# Side-chain changes in a minibinder against an ArsR-type protein

The target was an HTH ArsR-type domain-containing protein from Actinomycetota, possibly a single domain of a larger chain.

Target sequence: MVKSRRSTSTEVLARCCTPGGDAPLSAHEALAMAGDLKVLADPVRLRLLSLIAASEASEACACDLVPSLGRSQPTVSHHLSVLTAAGFVTREQRGRWAWYRVVPERMAALGHAVAAFSDARG

Starting binder, 63 residues: NPNASNGSMSIEELEETIEFLEEQLEKTKNYPGGDPEIKEIKITAFTPLIILFRLLLARKRAA

Structure prediction before any mutation:
């Protein structure tokens, strides 16, 4: 009676409550993943991420990023705000200039979530 | 923000992450079935992530 249900229920609950596991994505999880993928599907934002990641200590000043992209400061600031809101970079004001740093664990978590996507729905 | 700005992943963790993502990309490209839209989504996600982690690894090795 309950032993099989308990063991099965524990496995089902773990899969149900584990994002990207054996359970289908919730509507909230699907919306969040789609948003993250749309952030990465932009050539300016990819260039920004690559520039920051390649910089010393994997951080860069806005003062260096603008001339590197050959884009206007408002355009670069907009893309940086999108990356910050998605959690792919952090922003720290250091005196007159904002500094940006990539968040590798956030990007790794996205990679793992994407990898699990087809395993759950195959 | 436990991972904010400090470059918290070790060289080994970066290497393991790259190996994982490259294996997933290869698996996705070679999988003969499945939904082609999902395949495209996965390839579009894995490719830039691999590039970014390789840059992070190169930077950490140079530090």
């Amino acid at each position: 009676m309950v032993k099989s249900r308990r063991s099965t229920s524990t496995e089902v609950l773990a899969r149900c409550c584990t994002p990207g596991g054996d359970a289908p994505l919730s509507a909230h999880e699907a919306l969040a993943m789609a948003g993250d993928l749309k952030v990465l599907a932009d050539p300016v934002r990819l260039r920004l991420l690559s520039l920051i990641a390649a910089s010393e200590a994997s951080e860069a000043c806005a003062c260096d990023l603008v001339p590197s992209l050959g884009r206007s400061q408002p355009t670069v600031s907009h893309h940086l705000s999108v990356l910050t809101a998605a959690g792919f970079v952090t922003r720290e004001q250091r005196g007159r200039w904002a500094w940006y740093r990539v968040v590798p664990e956030r990007m790794a978590a996205l990679g793992h979530a994407v990898a699990a996507f087809s395993d759950a729905r195959g | 923000n436990p991972n904010a700005s400090n470059g918290s992943m070790s060289i080994e963790e970066l290497e393991e992450t790259i190996e994982f993502l490259e294996e997933q990309l290869e698996k996705t490209k070679n999988y003969p079935g499945g939904d082609p839209e999902i395949k495209e989504i996965k390839i579009t996600a894995f490719t830039p992530l691999i590039i970014l982690f390789r840059l992070l690894l190169a930077r950490k090795r140079a530090a």

The site was mostly helical. One side was formed by the target's L37, L40, L46, L49, S50, A53 and A54, followed by a loop carrying S55 and S58. The other ran from the strand residue V102 along the helix spanning P104 to A115, and into a loop containing F117. The binder presented two helices, with helix 1 lying against the target's H112 and A115 and helix 2 reaching across both sides.

All structures and binding outcomes here came from computation, not from measurement. Each round changed the best design so far, called the reference, and was judged against it.

## Round 1: L55A

In the starting binder, L55 of helix 2 rested against the target's S50 and A53. Shortening it to alanine made computed binding go down. A55 still reached A53 but no longer touched S50, so in this setting the lost nonpolar surface probably mattered. The starting design remained the reference.

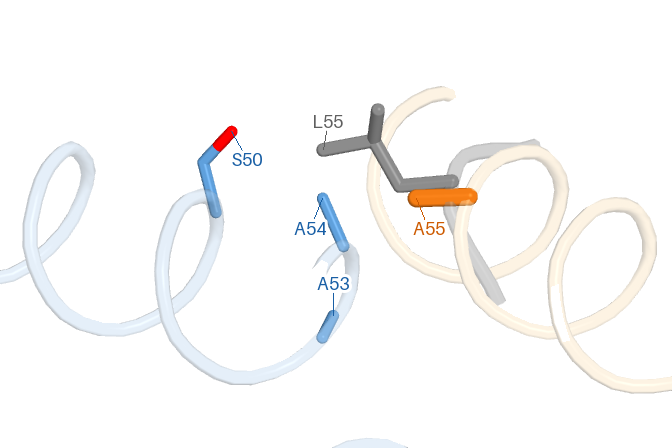
L55A beside the target's S50, A53 and A54, with the old side chain in gray, the new one in orange and target residues in blue. The close-ups each come from a single predicted structure, whose polar contacts are dashed; the text counts only contacts that most of the models share.

## Round 2: R59N

The binder's R59, late in helix 2, hydrogen-bonded to the backbone of the target's A54 and lay against S55 and E56. The asparagine variant came out ahead in the prediction and became the reference.

N59 formed hydrogen bonds with the target's S58 and with the backbone of A53 and S55. An asparagine amide can both donate and accept hydrogen bonds, and it has less flexibility to lose than arginine. That plausibly suited the spot where the target's helix gave way to a loop.

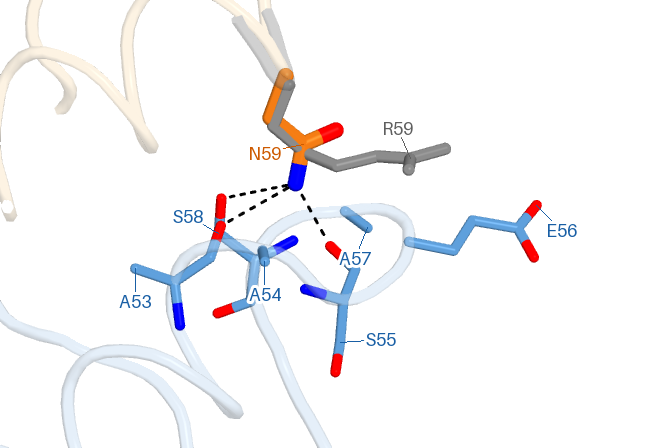
R59N with the target's residues A53 through S58.

## Round 3: L55P

This round put proline at binder position 55, where the reference's leucine touched the target's S50. Computed binding dropped sharply, and the leucine stayed.

P55 sat against the target's A53 and A54 instead. Elsewhere, the binder's T17 gained contact with the target's A108, and its L52 with M107. These contacts did not explain the drop. Proline lacks a backbone NH and restricts backbone geometry, so it may have fitted poorly with the neighbors it had in this version of helix 2.

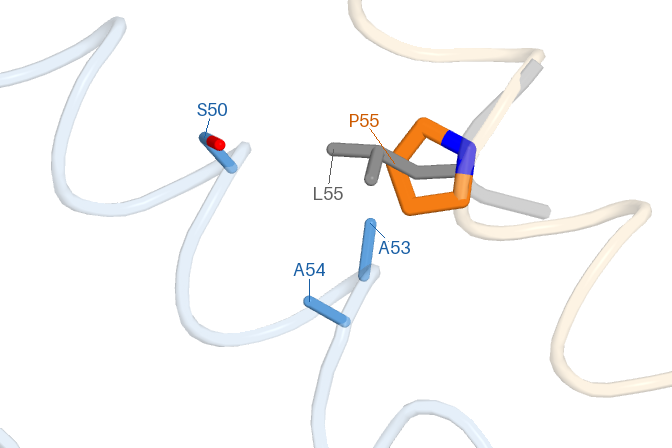
L55P near the target's S50, A53 and A54.

## Round 4: I41W

I41, in the binder's helix 2, only grazed the target's L37. With tryptophan there, the design fell far behind in the prediction and was set aside. The variant could not be placed on the target with confidence, so its contacts were unknown. One possibility was that the large, rigid indole ring had no room, since a light contact need not mean an empty pocket.

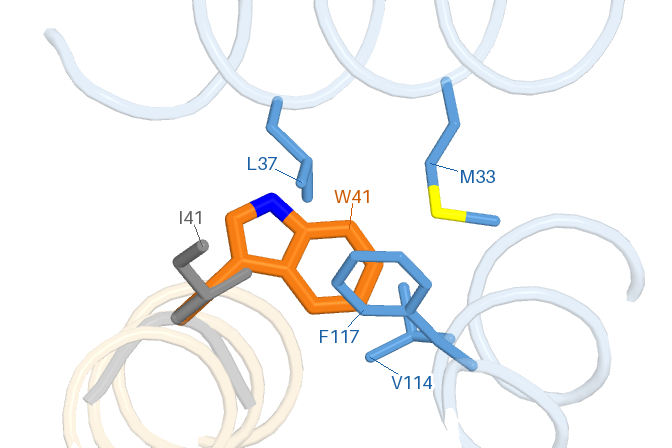
The I41W variant laid onto the earlier design's pose, with the target's M33, L37, V114 and F117.

## Round 5: F46H

The binder's F46, also in helix 2, covered the target's V114 and A115. Exchanging it for histidine sent computed binding steeply down, and no reliable bound arrangement emerged. Histidine is aromatic too, but it is smaller and polar. Valine and alanine side chains offer its nitrogens no hydrogen-bond partner, so burying it there was probably costly. F46 was retained.

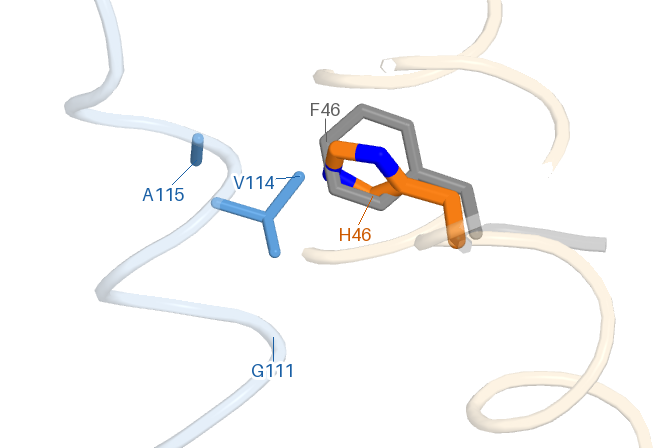
The F46H variant laid onto the earlier design's pose, beside the target's G111, V114 and A115.

## Round 6: K42Y

K42 of the binder's helix 2 lay along the target's V114 and F117 and hydrogen-bonded to the F117 backbone. The tyrosine variant finished far behind in the prediction, leaving the reference unchanged.

Its position on the target was too uncertain to read contacts from. Lysine combines a flexible hydrocarbon stem with an amine tip, and a stiff tyrosine ring probably could not match both the packing and the backbone bond.

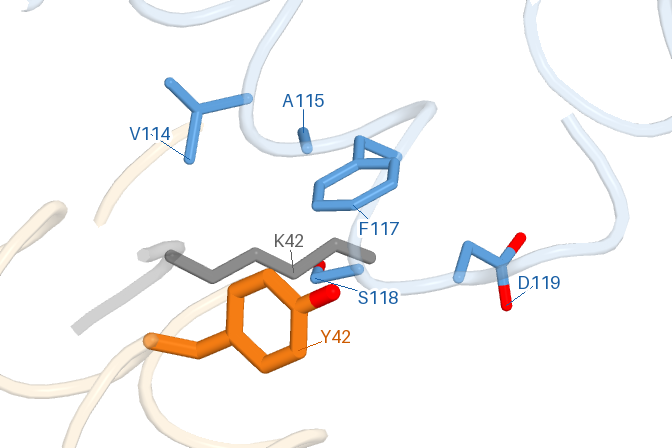
K42Y with the target's V114, A115, F117, S118 and D119.

## Round 7: F20T

On helix 1, the binder's F20 leaned on the target's H112 and A115. Computed binding went down heavily when threonine replaced it, and the substitution was discarded. Again the model found no dependable placement. A short, partly polar side chain probably could not supply the broad nonpolar face that the ring had laid against this helix.

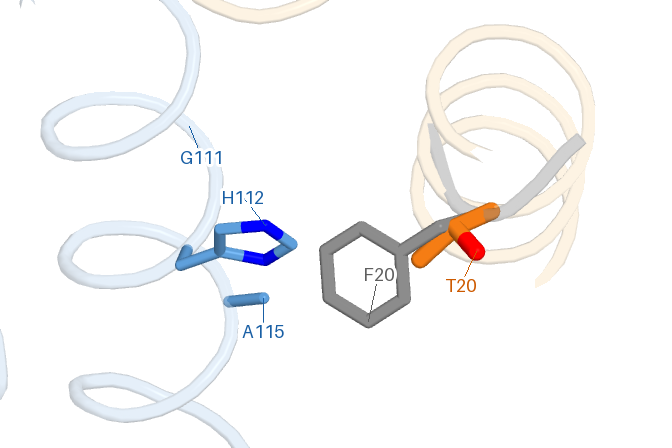
F20T beside the target's G111, H112 and A115.

## Round 8: Q24N+P48A+L52I

The binder's Q24, in helix 1, touched the target's A115. In helix 2, P48 met the target's L46, and L52 met the target's L49 and S50. Together the three substitutions raised computed binding, and all were carried into the new reference.

N24 kept the contact with A115, while A48 only brushed the target's L46. I52 stayed on the target's L49 and reached M107 in place of S50. Alanine may have made helix 2 more regular than proline had, and isoleucine may have suited the hydrophobic surface better. None was tested alone, so the gain belonged to the set.

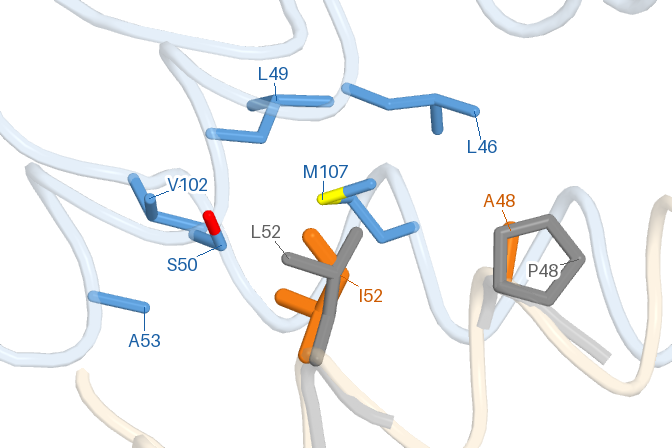
L52I and P48A with the target's L46, L49, S50, A53, V102 and M107.

## Round 9: L55P

Proline was tried at binder position 55 in the updated reference, where leucine touched the target's S50, A53 and A54. This time it came out ahead in the prediction, and P55 joined the reference.

The proline lay on the target's A53 and A54, just as in round 3. The binder's A48 settled against the target's L46, while its L21 lost contact with G111 and its L56 with V102.

The proline's own contacts could not explain the reversal, and the only sequence difference from round 3 was Q24N+P48A+L52I. Perhaps helix 2 could accommodate a proline at 55 once the one at 48 was gone, although that was not isolated. A substitution's value depended on the sequence around it.

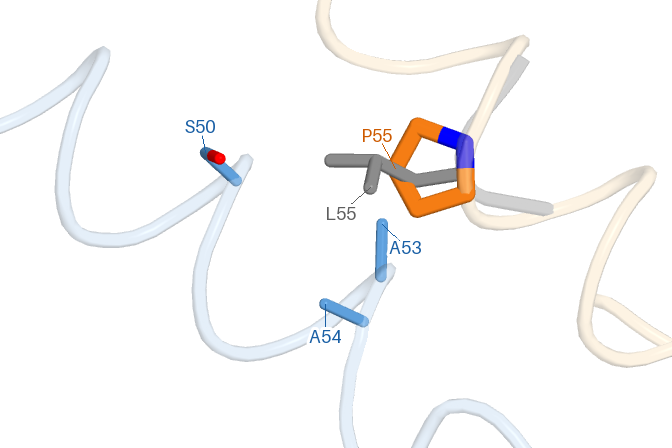
L55P in the updated binder, with the target's S50, A53 and A54.

## Round 10: F20Q+I38Y+N59T

These substitutions touched separate parts of the interface. The binder's F20 lay on the target's H112 and A115, I38 in helix 2 lay on F117, and N59 bonded to A53, S55 and S58. Computed binding went down by a wide margin, so none was kept.

Q20 had no stable contact with the target. Y38 stayed on F117 and added D119, while T59 bonded to the backbone of A53 and A54 but not to S55 or S58. The binder's L56 regained the target's V102, and its T17 left A108. Losing the ring at 20 was a likely contributor, given round 7, but the blame could not be divided.

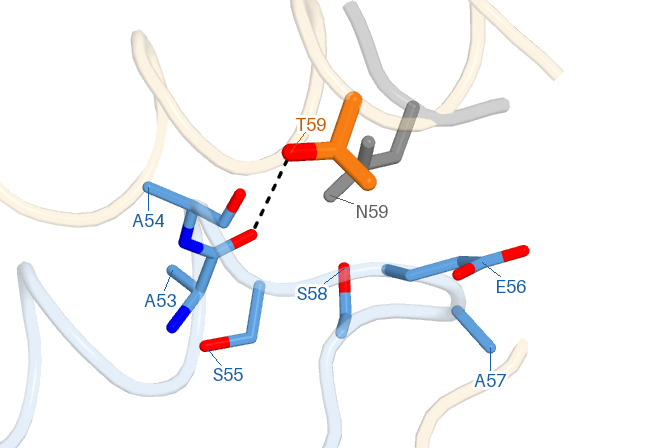
N59T with the target's residues A53 through S58.

## Round 11: N1S+S5P+T17A

N1 and S5, in the binder's opening loop, made no lasting contact with the target, whereas T17 in helix 1 touched the target's A108. The combination came out behind in the prediction and was dropped.

None of the new residues held a contact, and the binder's A48 came away from the target's L46. The lost packing at position 17 may have contributed, though the loop substitutions could not be ruled out.

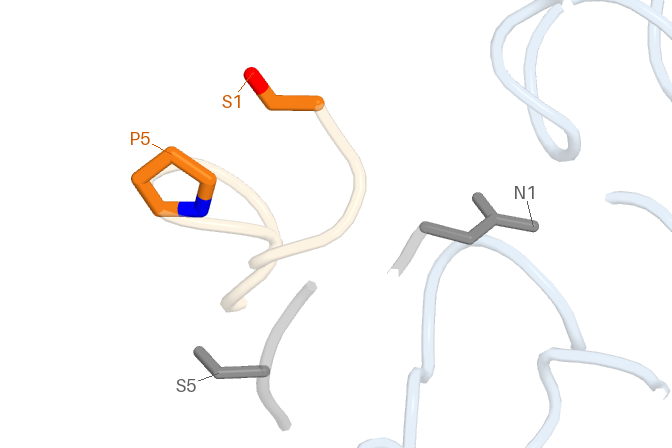
S5P and N1S, with the old binder laid onto the new pose and no target residue close enough to draw.

## Round 12: P2K+K27I+A45Y

In the reference, neither P2 in the opening loop nor K27 in helix 1 engaged the target steadily. The binder's A45, in helix 2, sat against the target's V114. A large fall in computed binding followed these substitutions, and the reference stood.

K2 stayed clear of the target, and I27 skimmed its R121. Y45 reached the target's L37, L40 and V114 and hydrogen-bonded to the L37 backbone. Meanwhile the binder's K42 lost its bond to the F117 backbone, and its L49 lost the target's L40. The tyrosine may have made its contacts at its neighbors' expense, although it was never tested alone.

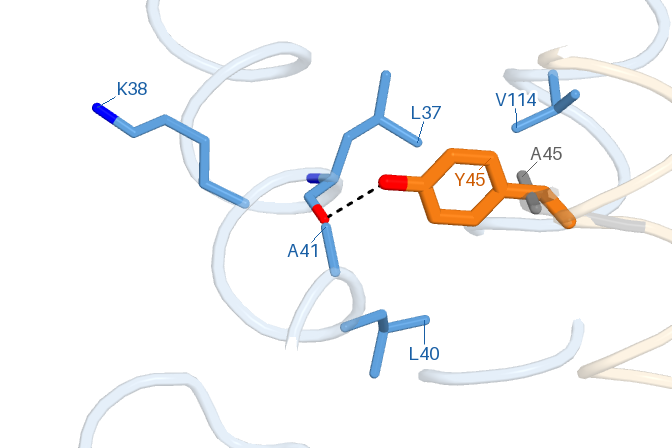
A45Y among the target's L37, K38, L40, A41 and V114.

## Round 13: S8G+E12K+E26R

The binder's loop residue S8 lightly touched the target's P104 and E105, while E12 and E26 in helix 1 had no regular partners on the target. Computed binding stayed about level, and the set was not adopted. G8 just brushed E105, and K12 and R26 remained unengaged. The charge reversals probably mattered little because they lay outside the interface.

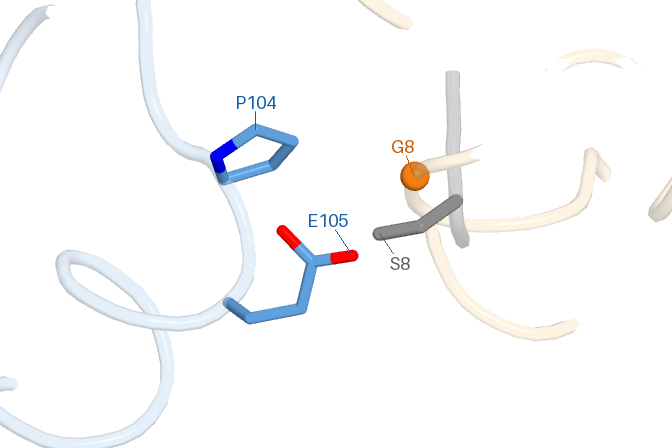
S8G near the target's P104 and E105.

## Round 14: S8G

Here the binder's S8, with its faint contact to the target's P104 and E105, was changed alone. The variant came out neither ahead nor behind in the prediction, so serine stayed. The G8 backbone hydrogen-bonded to E105, while the binder's A48 lost the target's L46. A hydrogen bond from a flexible loop may be worth little, since water can satisfy the same groups.

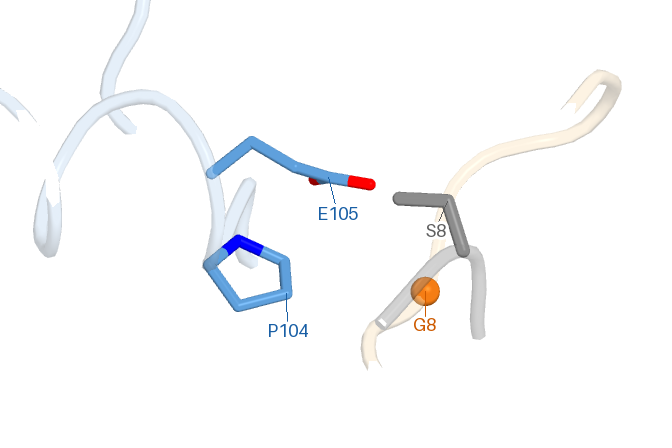
S8G as a single substitution, with the target's P104 and E105.

## Round 15: L21F

L21, in the binder's helix 1, scarcely reached the target's G111. Phenylalanine left computed binding essentially unchanged and was not carried forward. F21 made fuller contact with G111, but the binder's T17 lost A108, so one contact may simply have been traded for another.

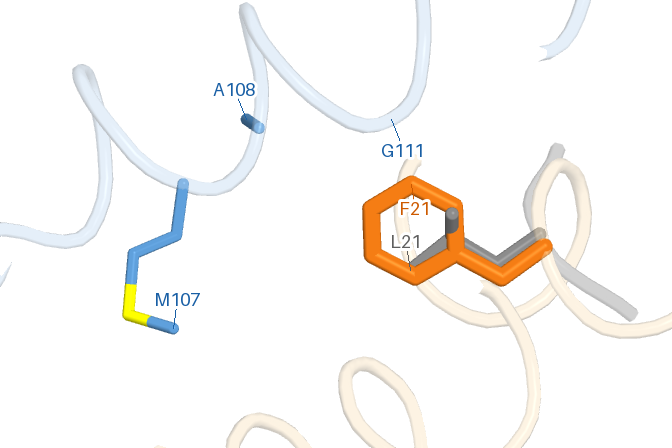
L21F beside the target's M107, A108 and G111.

## Round 16: K29E

The binder's K29, in helix 1, had no persistent contact with the target. With glutamate in its place, the design roughly tied with the reference in the prediction, and lysine was kept. E29 found no partner either, which probably explained why its charge made little difference.

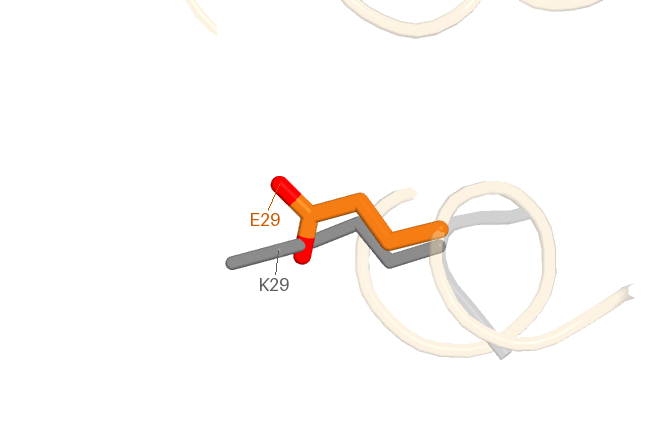
K29E, with no target residue near enough to be drawn.

## The resulting design

The best design was the reference set in round 9, carrying Q24N+P48A+L52I+L55P+R59N. It came out far ahead of the start in the prediction, and its interface was modelled with confidence.

Final binder: NPNASNGSMSIEELEETIEFLEENLEKTKNYPGGDPEIKEIKITAFTALIIIFRPLLANKRAA

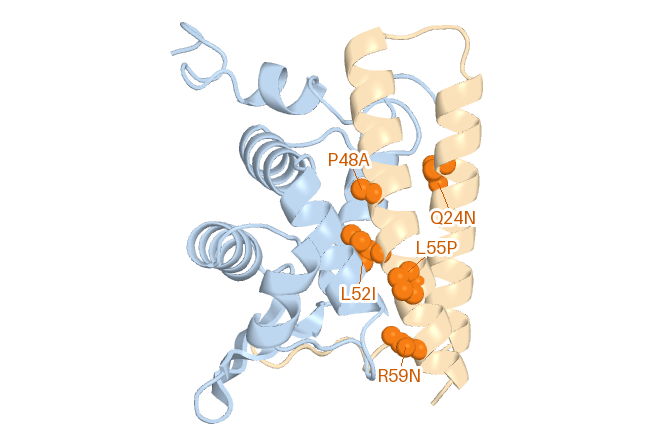
The whole final complex, with the target in pale blue, the binder in pale orange and side chains that differ from the start as orange spheres.

## What this target wanted from a binder

The predictions favored nonpolar cover along the target's helix from P104 to A115. Phenylalanine suited binder position 20, over H112 and A115, and position 46, over V114 and A115. Lysine at 42 paired packing with a bond to the target's F117 backbone. The binder's M9 and F53 also lay on this helix, though neither was varied.

Across the site, the favored design placed compact nonpolar residues A48 and I52 against the target's L46 and L49, and P55 against A53 and A54. Proline at 55 helped only once Q24N+P48A+L52I was present. At 59, the predictions preferred asparagine, whose short amide bonded to the target's S58 and the nearby backbone.

The predictions argued against smaller, polar replacements at binder positions 20 and 46, and against tryptophan at 41 or tyrosine at 42. Tyrosine at 45 was also suspect, though tested only in combination. Charge reversals away from the interface and extra contacts at positions 8 and 21 brought no computed gain.